Mutating an antibody Fv against a bacterial acylphosphatase

This site on bacterial acylphosphatase poses a mixed chemical problem. A helix exposes aromatic rings among arginines and an asparagine, while nearby loops present bare backbone. A binder must cover the nonpolar surface without stranding polar groups away from water.

Target sequence: MEKWHYLIKGKVQGVGFRWYVLNIARRIGISGWVKNLPDGRVEIVAESEPEQLELFTENIKKGHLGQNIYQINIEKAPATGKFKDFNISFS

Starting Fv: VH: EVTLKESGPALVKPTQTLTLTCTFSGFSKLASDEALGWIRQPPGKALEWLANIARDDEKDYNPSLKNRLTISKDTSKNQVVLTMTNMDPVDTATYYCARGNSLGIGVWGQGTMVTVSS VL: DIQMTQSPSSLSASVGDRVTITCLASEDILDYLAWYQQKPGKAPKLLIYAADTLESGVPSRFSGSGSGTDYTLTISSLQPEDFATYYCQQNLLFPLTFGGGTKVEIK

Predicted complex (target, then binder):
């Protein structure tokens, strides 16, 4: 189990990108959250097995809104185990 | 329990701006994955999604109509407002307020019929 | 945009018949498909979400199936109260899109 922390730059706010990420995460069984940042980026925290996290990342990139992404930065760490599902966050 | 009720004019002339208000009750705050929105249905025709507004006011519009639509909400008044500019007779429809999430639309208002004619 | 093609556009059936309605998406919608029932003069009612999960209070004669691009709503034994128009809807991507509807008429 790993924790991947995403910072996504692009035309990713105001286009339904958080629902897009939410739907992919829940389909695969990823736990964590997605939120909009004040600077226009989208932040994702995702926890699962590395194979599922790779599938999650690939689906985000190749799906309908993948062309809106200019840059993805991912930092990886051991999972915290504190997430039970995947939700949109506003904190 | 959870209810949505649409209000606005029943008759609008071509080129005028339509303003519809949805008053909601039975909840004070959307869940993080929920949105309030509008769907319309011309008489005898299929449903057409118009717009959604998320808990943090992120807005999504049907791109075929996006230059004509504005959605907003005021949670202190329990209201969602849709504004649609440059009305045309083809926009005659029943307009529904809705509450849903990524799984589907679980709560619908009863709808308000808007007729656009001279 | 994801187009939803629904068939048939109408059908007639007898009470007790098995009824099948199909919905074809223009691309994979990952089971993010809902089915609605609409009776004349009324708002739509959610029947099924996530392709196959019944909404609370929906009779068990309704079922959903399918995956990818091909989805089906089945009524195992048609009842008089099932006279309505049925819509599918994808909710994977904006714009949210509906099928054209299937009007079910009882003979």
């Amino acid at each position: 189990m790993e924790k991947w922390h995403y910072l996504i730059k692009g035309k990713v706010q105001g286009v339904g990108f958080r629902w897009y990420v939410l739907n992919i995460a829940r389909r695969i069984g990823i736990s964590g959250w997605v939120k909009n940042l004040p600077d226009g980026r989208v932040e994702i925290v995702a926890e699962s097995e590395p194979e599922q996290l790779e599938l999650f990342t690939e689906n985000i990139k190749k799906g309908h809104l993948g062309q809106n992404i200019y840059q993805i930065n991912i930092e990886k760490a051991p999972a915290t185990g504190k997430f039970k599902d995947f939700n949109i966050s506003f904190s | 329990e959870v209810t949505l009720k649409e209000s606005g004019p029943a008759l609008v002339k071509p080129t005028q701006t339509l303003t519809l208000t949805c008053t909601f009750s039975g909840f004070s705050k959307l869940a993080s994955d929920e949105a309030l929105g509008w769907i319309r249905q011309p008489p005898g025709k299929a449903l057409e999604w118009l717009a959604n507004i998320a808990r943090d006011d992120e807005k999504d519009y049907n791109p075929s109509l996006k230059n004509r639509l504005t959605i907003s909400k005021d949670t202190s008044k329990n209201q969602v407002v849709l504004t649609m500019t440059n009305m045309d007779p083809v926009d005659t429809a029943t307009y529904y307020c809705a509450r849903g999430n990524s799984l589907g639309i679980g709560v619908w208002g009863q709808g308000t019929m808007v007729t656009v004619s001279s | 945009d994801i187009q939803m093609t629904q068939s048939p556009s109408s059908l007639s059936a007898s009470v007790g018949d098995r009824v099948t309605i199909t919905c074809l998406a223009s691309e994979d919608i990952l089971d993010y498909l809902a089915w609605y029932q609409q009776k004349p003069g009324k708002a739509p009612k959610l029947l099924i979400y996530a392709a196959d999960t019944l909404e609370s209070g929906v009779p068990s004669r309704f079922s959903g199936s399918g995956s990818g691009t091909d989805y089906t709503l089945t009524i195992s034994s048609l009842q008089p109260e099932d006279f309505a128009t049925y819509y599918c809807q994808q909710n994977l991507l904006f714009p949210l899109t509906f099928g054209g509807g299937t009007k079910v008429e009882i003979k």

All structures and effects on binding were computed, not measured, and may be mistaken. H: and L: mark the binder's heavy and light chains, and target residues have no prefix. Numbering is sequential along each chain. Each candidate was built on the baseline, the best design so far, and compared with it.

1. L:Asn91Thr and L:Phe94His, in CDR-L3, gave a large predicted gain. L:Thr91 kept the backbone hydrogen bond to Asn23 and added one to Trp19. L:His94 lay against Gly16 and Trp19 as phenylalanine had, and its more polar ring may better suit the exposed backbone nearby. Neither mutation was tested alone, and both entered the baseline.

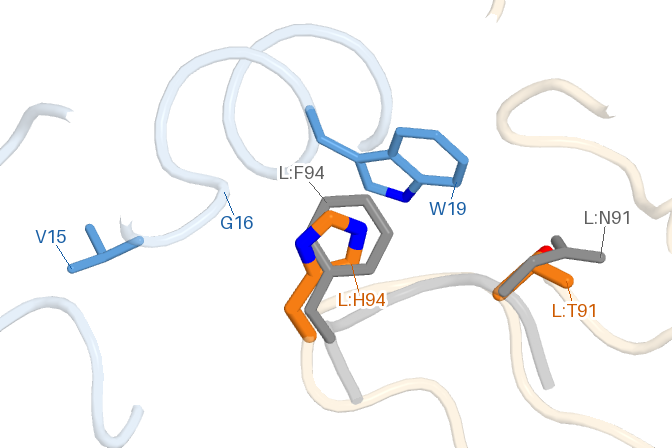
L:Phe94His and L:Asn91Thr near Val15, Gly16 and Trp19, with old side chains gray, new ones orange and target residues blue. The close-ups each come from a single predicted structure, whose polar contacts are dashed; the text goes by what most predictions agree on, which may be fewer bonds.

2. H:Ser102Thr and H:Gly104Ala in CDR-H3, with L:Leu93Gly, brought a predicted gain. H:Thr102 retained serine's Trp19 contact and Asn23 hydrogen bond and also packed against Asn23, plausibly through its extra methyl. Position H:104 made no lasting contact either way. Removing L:Leu93 gave up packing on Tyr20 and His64, but perhaps made room, since L:Ile2 and L:Glu27 now reached His64. All three were kept.

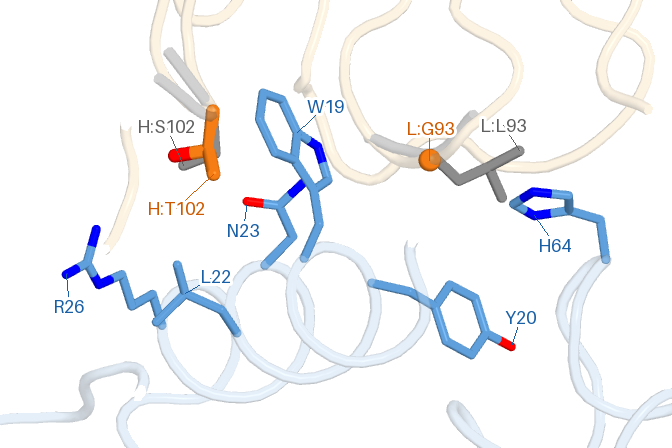
H:Ser102Thr and L:Leu93Gly with Trp19, Tyr20, Asn23 and His64.

3. H:Thr102Gln and L:Glu27Gln produced a large predicted loss and were dropped. The longer H:Gln102 touched Trp19 and Leu22 but no longer packed against or bonded to Asn23. In CDR-L1, L:Gln27 preserved the His64 contacts, so the heavy-chain mutation seemed the likelier cause.

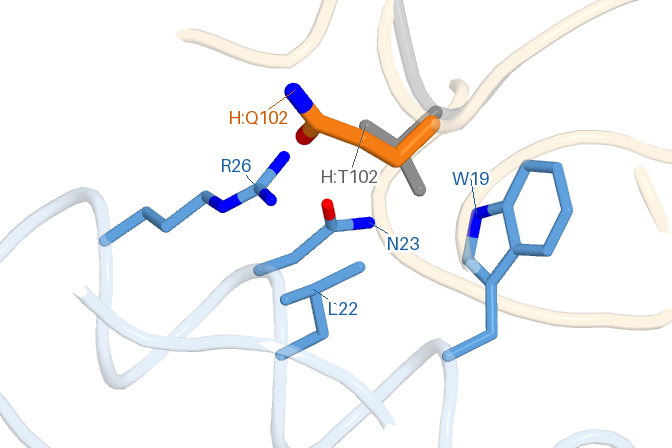
H:Thr102Gln beside Trp19, Leu22, Asn23 and Arg26.

4. The reversions H:Thr102Ser, L:Thr91Asn and L:His94Phe led to a large predicted loss. Serine held only Trp19, and the backbone hydrogen bonds from L:91 to Trp19 and from L:94 to His64 disappeared. The baseline stood.

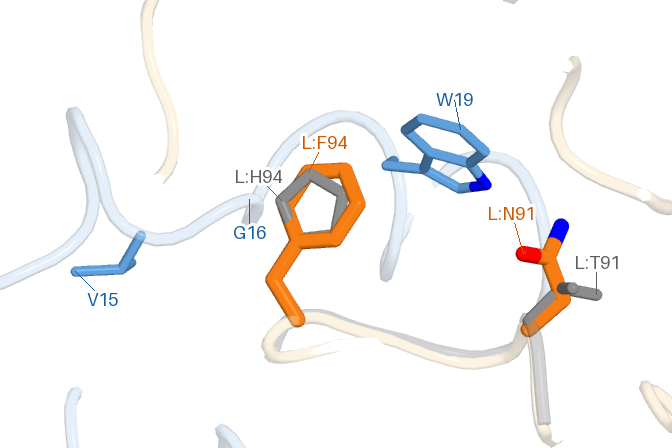
L:His94Phe and L:Thr91Asn near Val15, Gly16 and Trp19.

5. With L:Tyr32Thr and L:Leu92His came a large predicted loss. Threonine still touched Asn23 but lacked tyrosine's hydrogen bond to its backbone. L:His92 rested on Tyr20 and surrendered its own backbone bond to Asn23. Loosening the hold on that asparagine probably hurt, and neither mutation was kept.

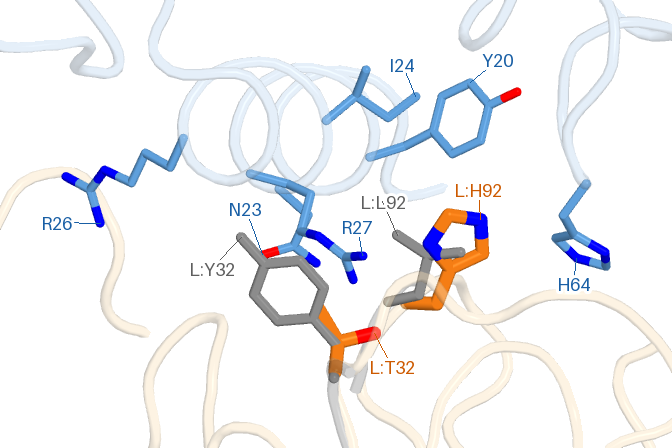
L:Leu92His and L:Tyr32Thr with Tyr20, Asn23 and Arg27.

6. L:Tyr32Ile and L:Gly93Asp were rejected after a large predicted loss. Isoleucine, having no hydroxyl, lost the bond to the Asn23 backbone. L:Asp93 brought a charge against Tyr20 and Leu65, where shedding water may be costly, and L:Ile2 and L:Glu27 let go of His64.

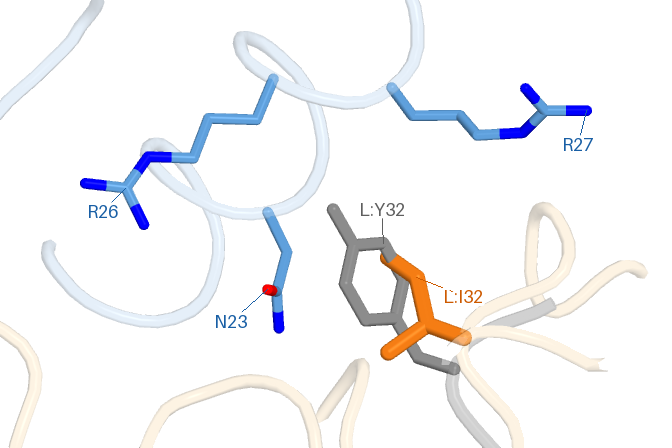
L:Tyr32Ile beside Asn23, Arg26 and Arg27.

7. Combining H:Glu58Phe, H:Asn101Ser and L:His94Phe gave a large predicted loss. In CDR-H2, H:Glu58 had formed a salt bridge with Arg18 and hydrogen bonds to Asn36 and the Gly14 backbone, whereas phenylalanine merely leaned on Arg18 and Asn36. Contacts at the other two positions changed little, which suggested that the lost polar network mattered. The baseline was unchanged.

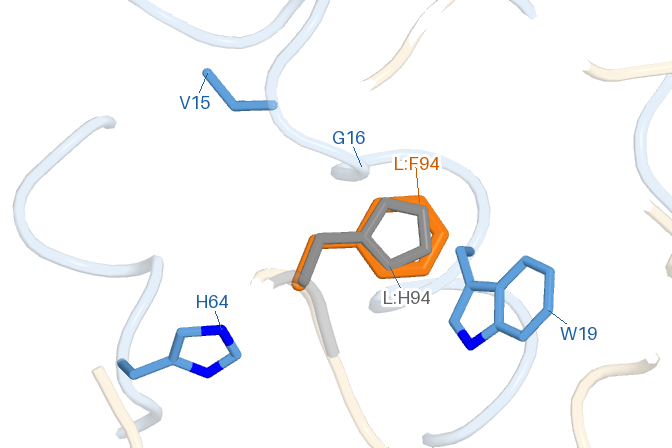
L:His94Phe with Val15, Gly16, Trp19 and His64.

8. H:Asp60Met, H:Gly100Ala and L:Asp31Gly yielded a predicted gain. Methionine replaced hydrogen bonds to the Val15 and Gly16 backbone with packing, possibly sparing the cost of burying a carboxylate. H:Ala100 only grazed Trp19, but L:Leu96 now packed against that ring. The gain came despite losing the salt bridge from L:Asp31 to Arg27, and this candidate became the baseline.

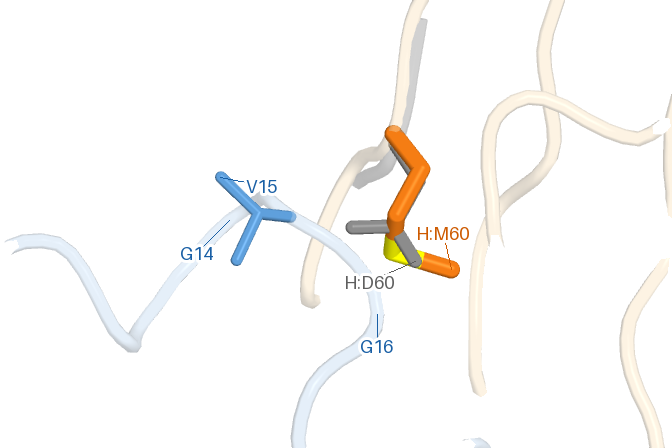
H:Asp60Met beside Gly14, Val15 and Gly16.

9. H:Met60Asn, H:Asn101Lys and L:Glu27Met resulted in a predicted loss and were set aside. Asparagine traded methionine's packing for a bond to the Gly16 backbone, while L:Met27 stayed against His64 without glutamate's hydrogen bond. Either could have contributed. Position H:101 remained at the fringe of Trp19.

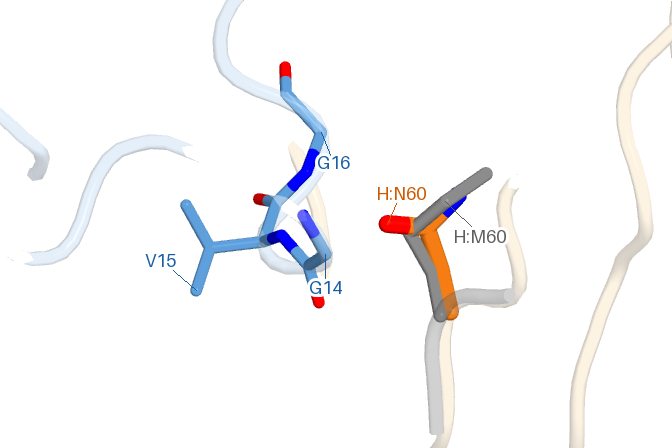
H:Met60Asn beside Gly14, Val15 and Gly16.

10. H:Ser32Phe, L:Leu30Gln and L:His94Gln gave a large predicted loss and were discarded. In the baseline, H:Ser32 of CDR-H1 sat against Ile88 and Phe90, L:Leu30 bonded through its backbone to Arg27, and L:His94 covered Gly16 and Trp19. The candidate could not be placed reliably on the target, so no new contacts explained the result.

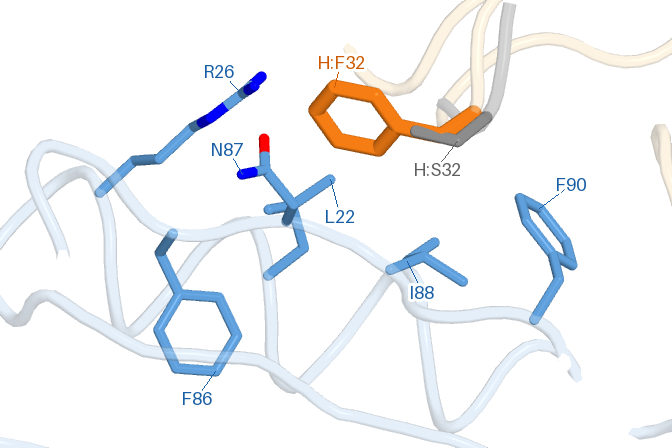
H:Ser32Phe with Leu22, Arg26, Ile88 and Phe90.

11. For H:Asp33Glu with H:Thr102Ile, the outcome was a predicted loss. Glutamate kept the charge but lost the Arg26 salt bridge, suggesting that length mattered. Isoleucine spread over Trp19, Leu22, Asn23 and Arg26 but lacked threonine's hydrogen bond to Asn23. The wider packing apparently did not compensate, and the baseline held.

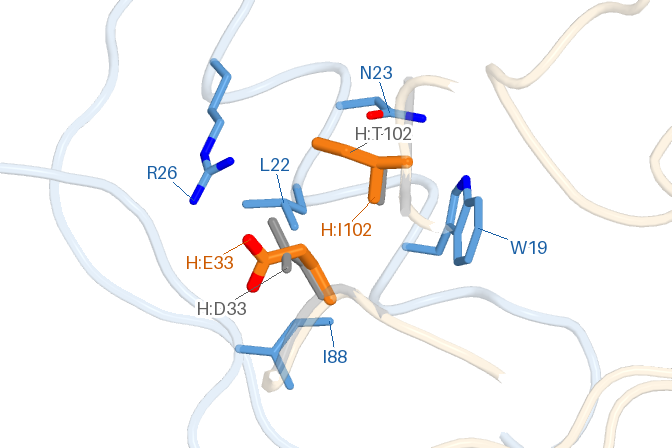
H:Thr102Ile and H:Asp33Glu near Trp19, Leu22, Asn23 and Arg26.

12. H:Arg55Ile, H:Glu58Asp and L:Tyr32Leu showed a large predicted loss. Isoleucine maintained the Phe90 contact. The shorter H:Asp58 still paired with Arg18 but no longer reached Gly14 or Asn36, and L:Leu32 touched Asn23 and Arg27 without bonding to their backbone. Charge and packing alone seemed insufficient, and nothing was carried forward.

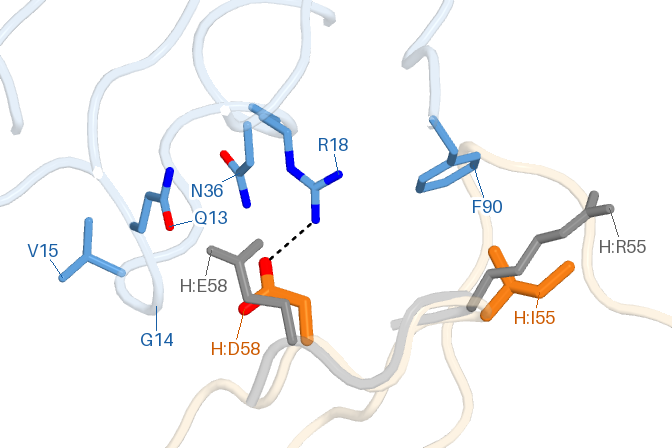
H:Glu58Asp and H:Arg55Ile with Gly14, Arg18, Asn36 and Phe90.

13. H:Thr102Ser and L:His94Phe, this time with L:Thr91 retained, brought a large predicted loss. Serine bonded to Asn23 but no longer packed against it. Phenylalanine still covered Gly16 and Trp19, yet the bonds from L:94 and L:Glu27 to His64 vanished, as did that from L:Thr91 to Trp19. These modest mutations may have shifted the wider interface, and both were dropped.

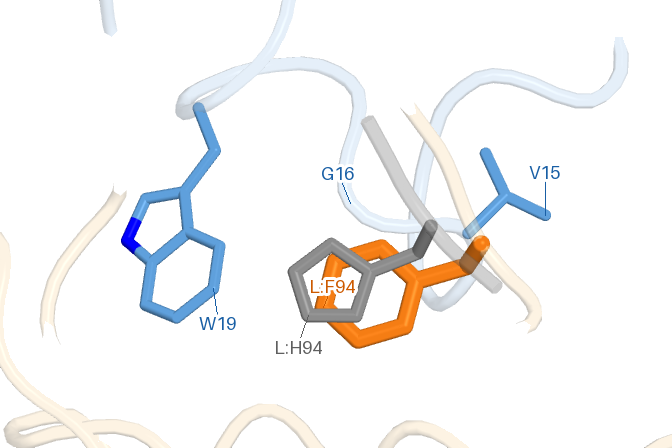
L:His94Phe near Val15, Gly16 and Trp19.

14. Pairing H:Met60Asp with H:Thr102Glu produced a large predicted loss. Aspartate regained its bonds to the Val15 and Gly16 backbone, and glutamate formed a salt bridge with Arg26. However, H:102 lost its Asn23 hydrogen bond, and L:His94 and L:Leu96 came off Trp19. The added charges may have cost more than they returned, and the baseline remained.

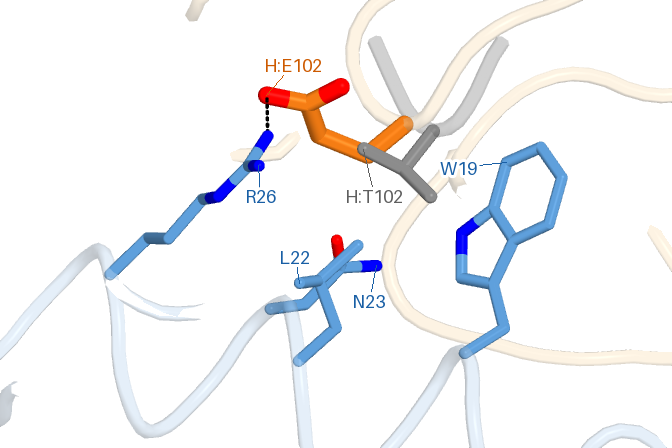
H:Thr102Glu beside Trp19, Leu22, Asn23 and Arg26.

15. H:Glu58Ser and L:Gly93Gln gave a large predicted loss and were not adopted. The modelled complex was too uncertain for contacts to be read. Serine presumably could not span Gly14, Arg18 and Asn36 as glutamate had, and glutamine may have crowded the spot where glycine skimmed Trp19 and His64.

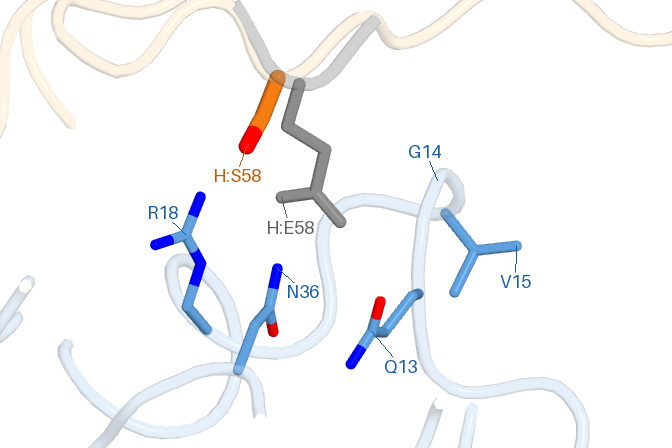
H:Glu58Ser laid onto the baseline's pose, with Gly14, Arg18 and Asn36.

Candidate 8 was the best overall, combining its own mutations with those of candidates 1 and 2. It showed a large predicted gain over the start, with a confidently modelled interface.

Final Fv: VH: EVTLKESGPALVKPTQTLTLTCTFSGFSKLASDEALGWIRQPPGKALEWLANIARDDEKMYNPSLKNRLTISKDTSKNQVVLTMTNMDPVDTATYYCARANTLAIGVWGQGTMVTVSS VL: DIQMTQSPSSLSASVGDRVTITCLASEDILGYLAWYQQKPGKAPKLLIYAADTLESGVPSRFSGSGSGTDYTLTISSLQPEDFATYYCQQTLGHPLTFGGGTKVEIK

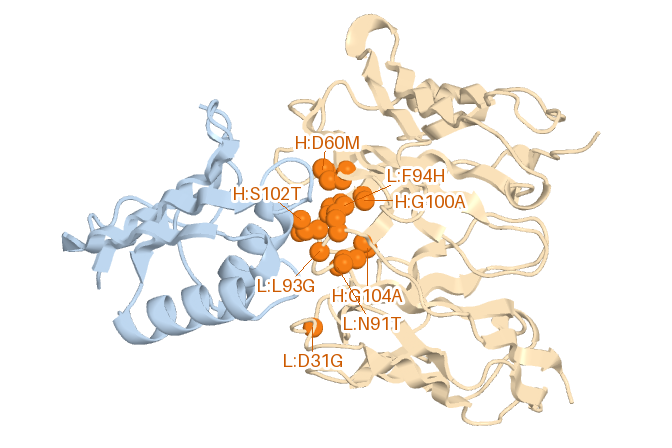
The final complex, with the target pale blue, the binder pale orange and side chains that differ from the start as orange spheres.

Because mutations always came in groups, preferences at single positions are inferences. Around Trp19 and Asn23, the predictions favor packing combined with hydrogen bonds: threonine at H:102 and L:91, tyrosine at L:32 and histidine at L:94. They favor acids of matching reach, with glutamate at H:58 for Gly14, Arg18 and Asn36, and aspartate at H:33 for Arg26. They also lean toward nonpolar methionine at H:60 over Val15 and Gly16, and glycine at L:93 beside His64. They disfavor bulk at L:93, phenylalanine at L:94, shorter or nonpolar residues at H:58, and trading hydrogen bonds to Asn23 for extra packing or a new salt bridge.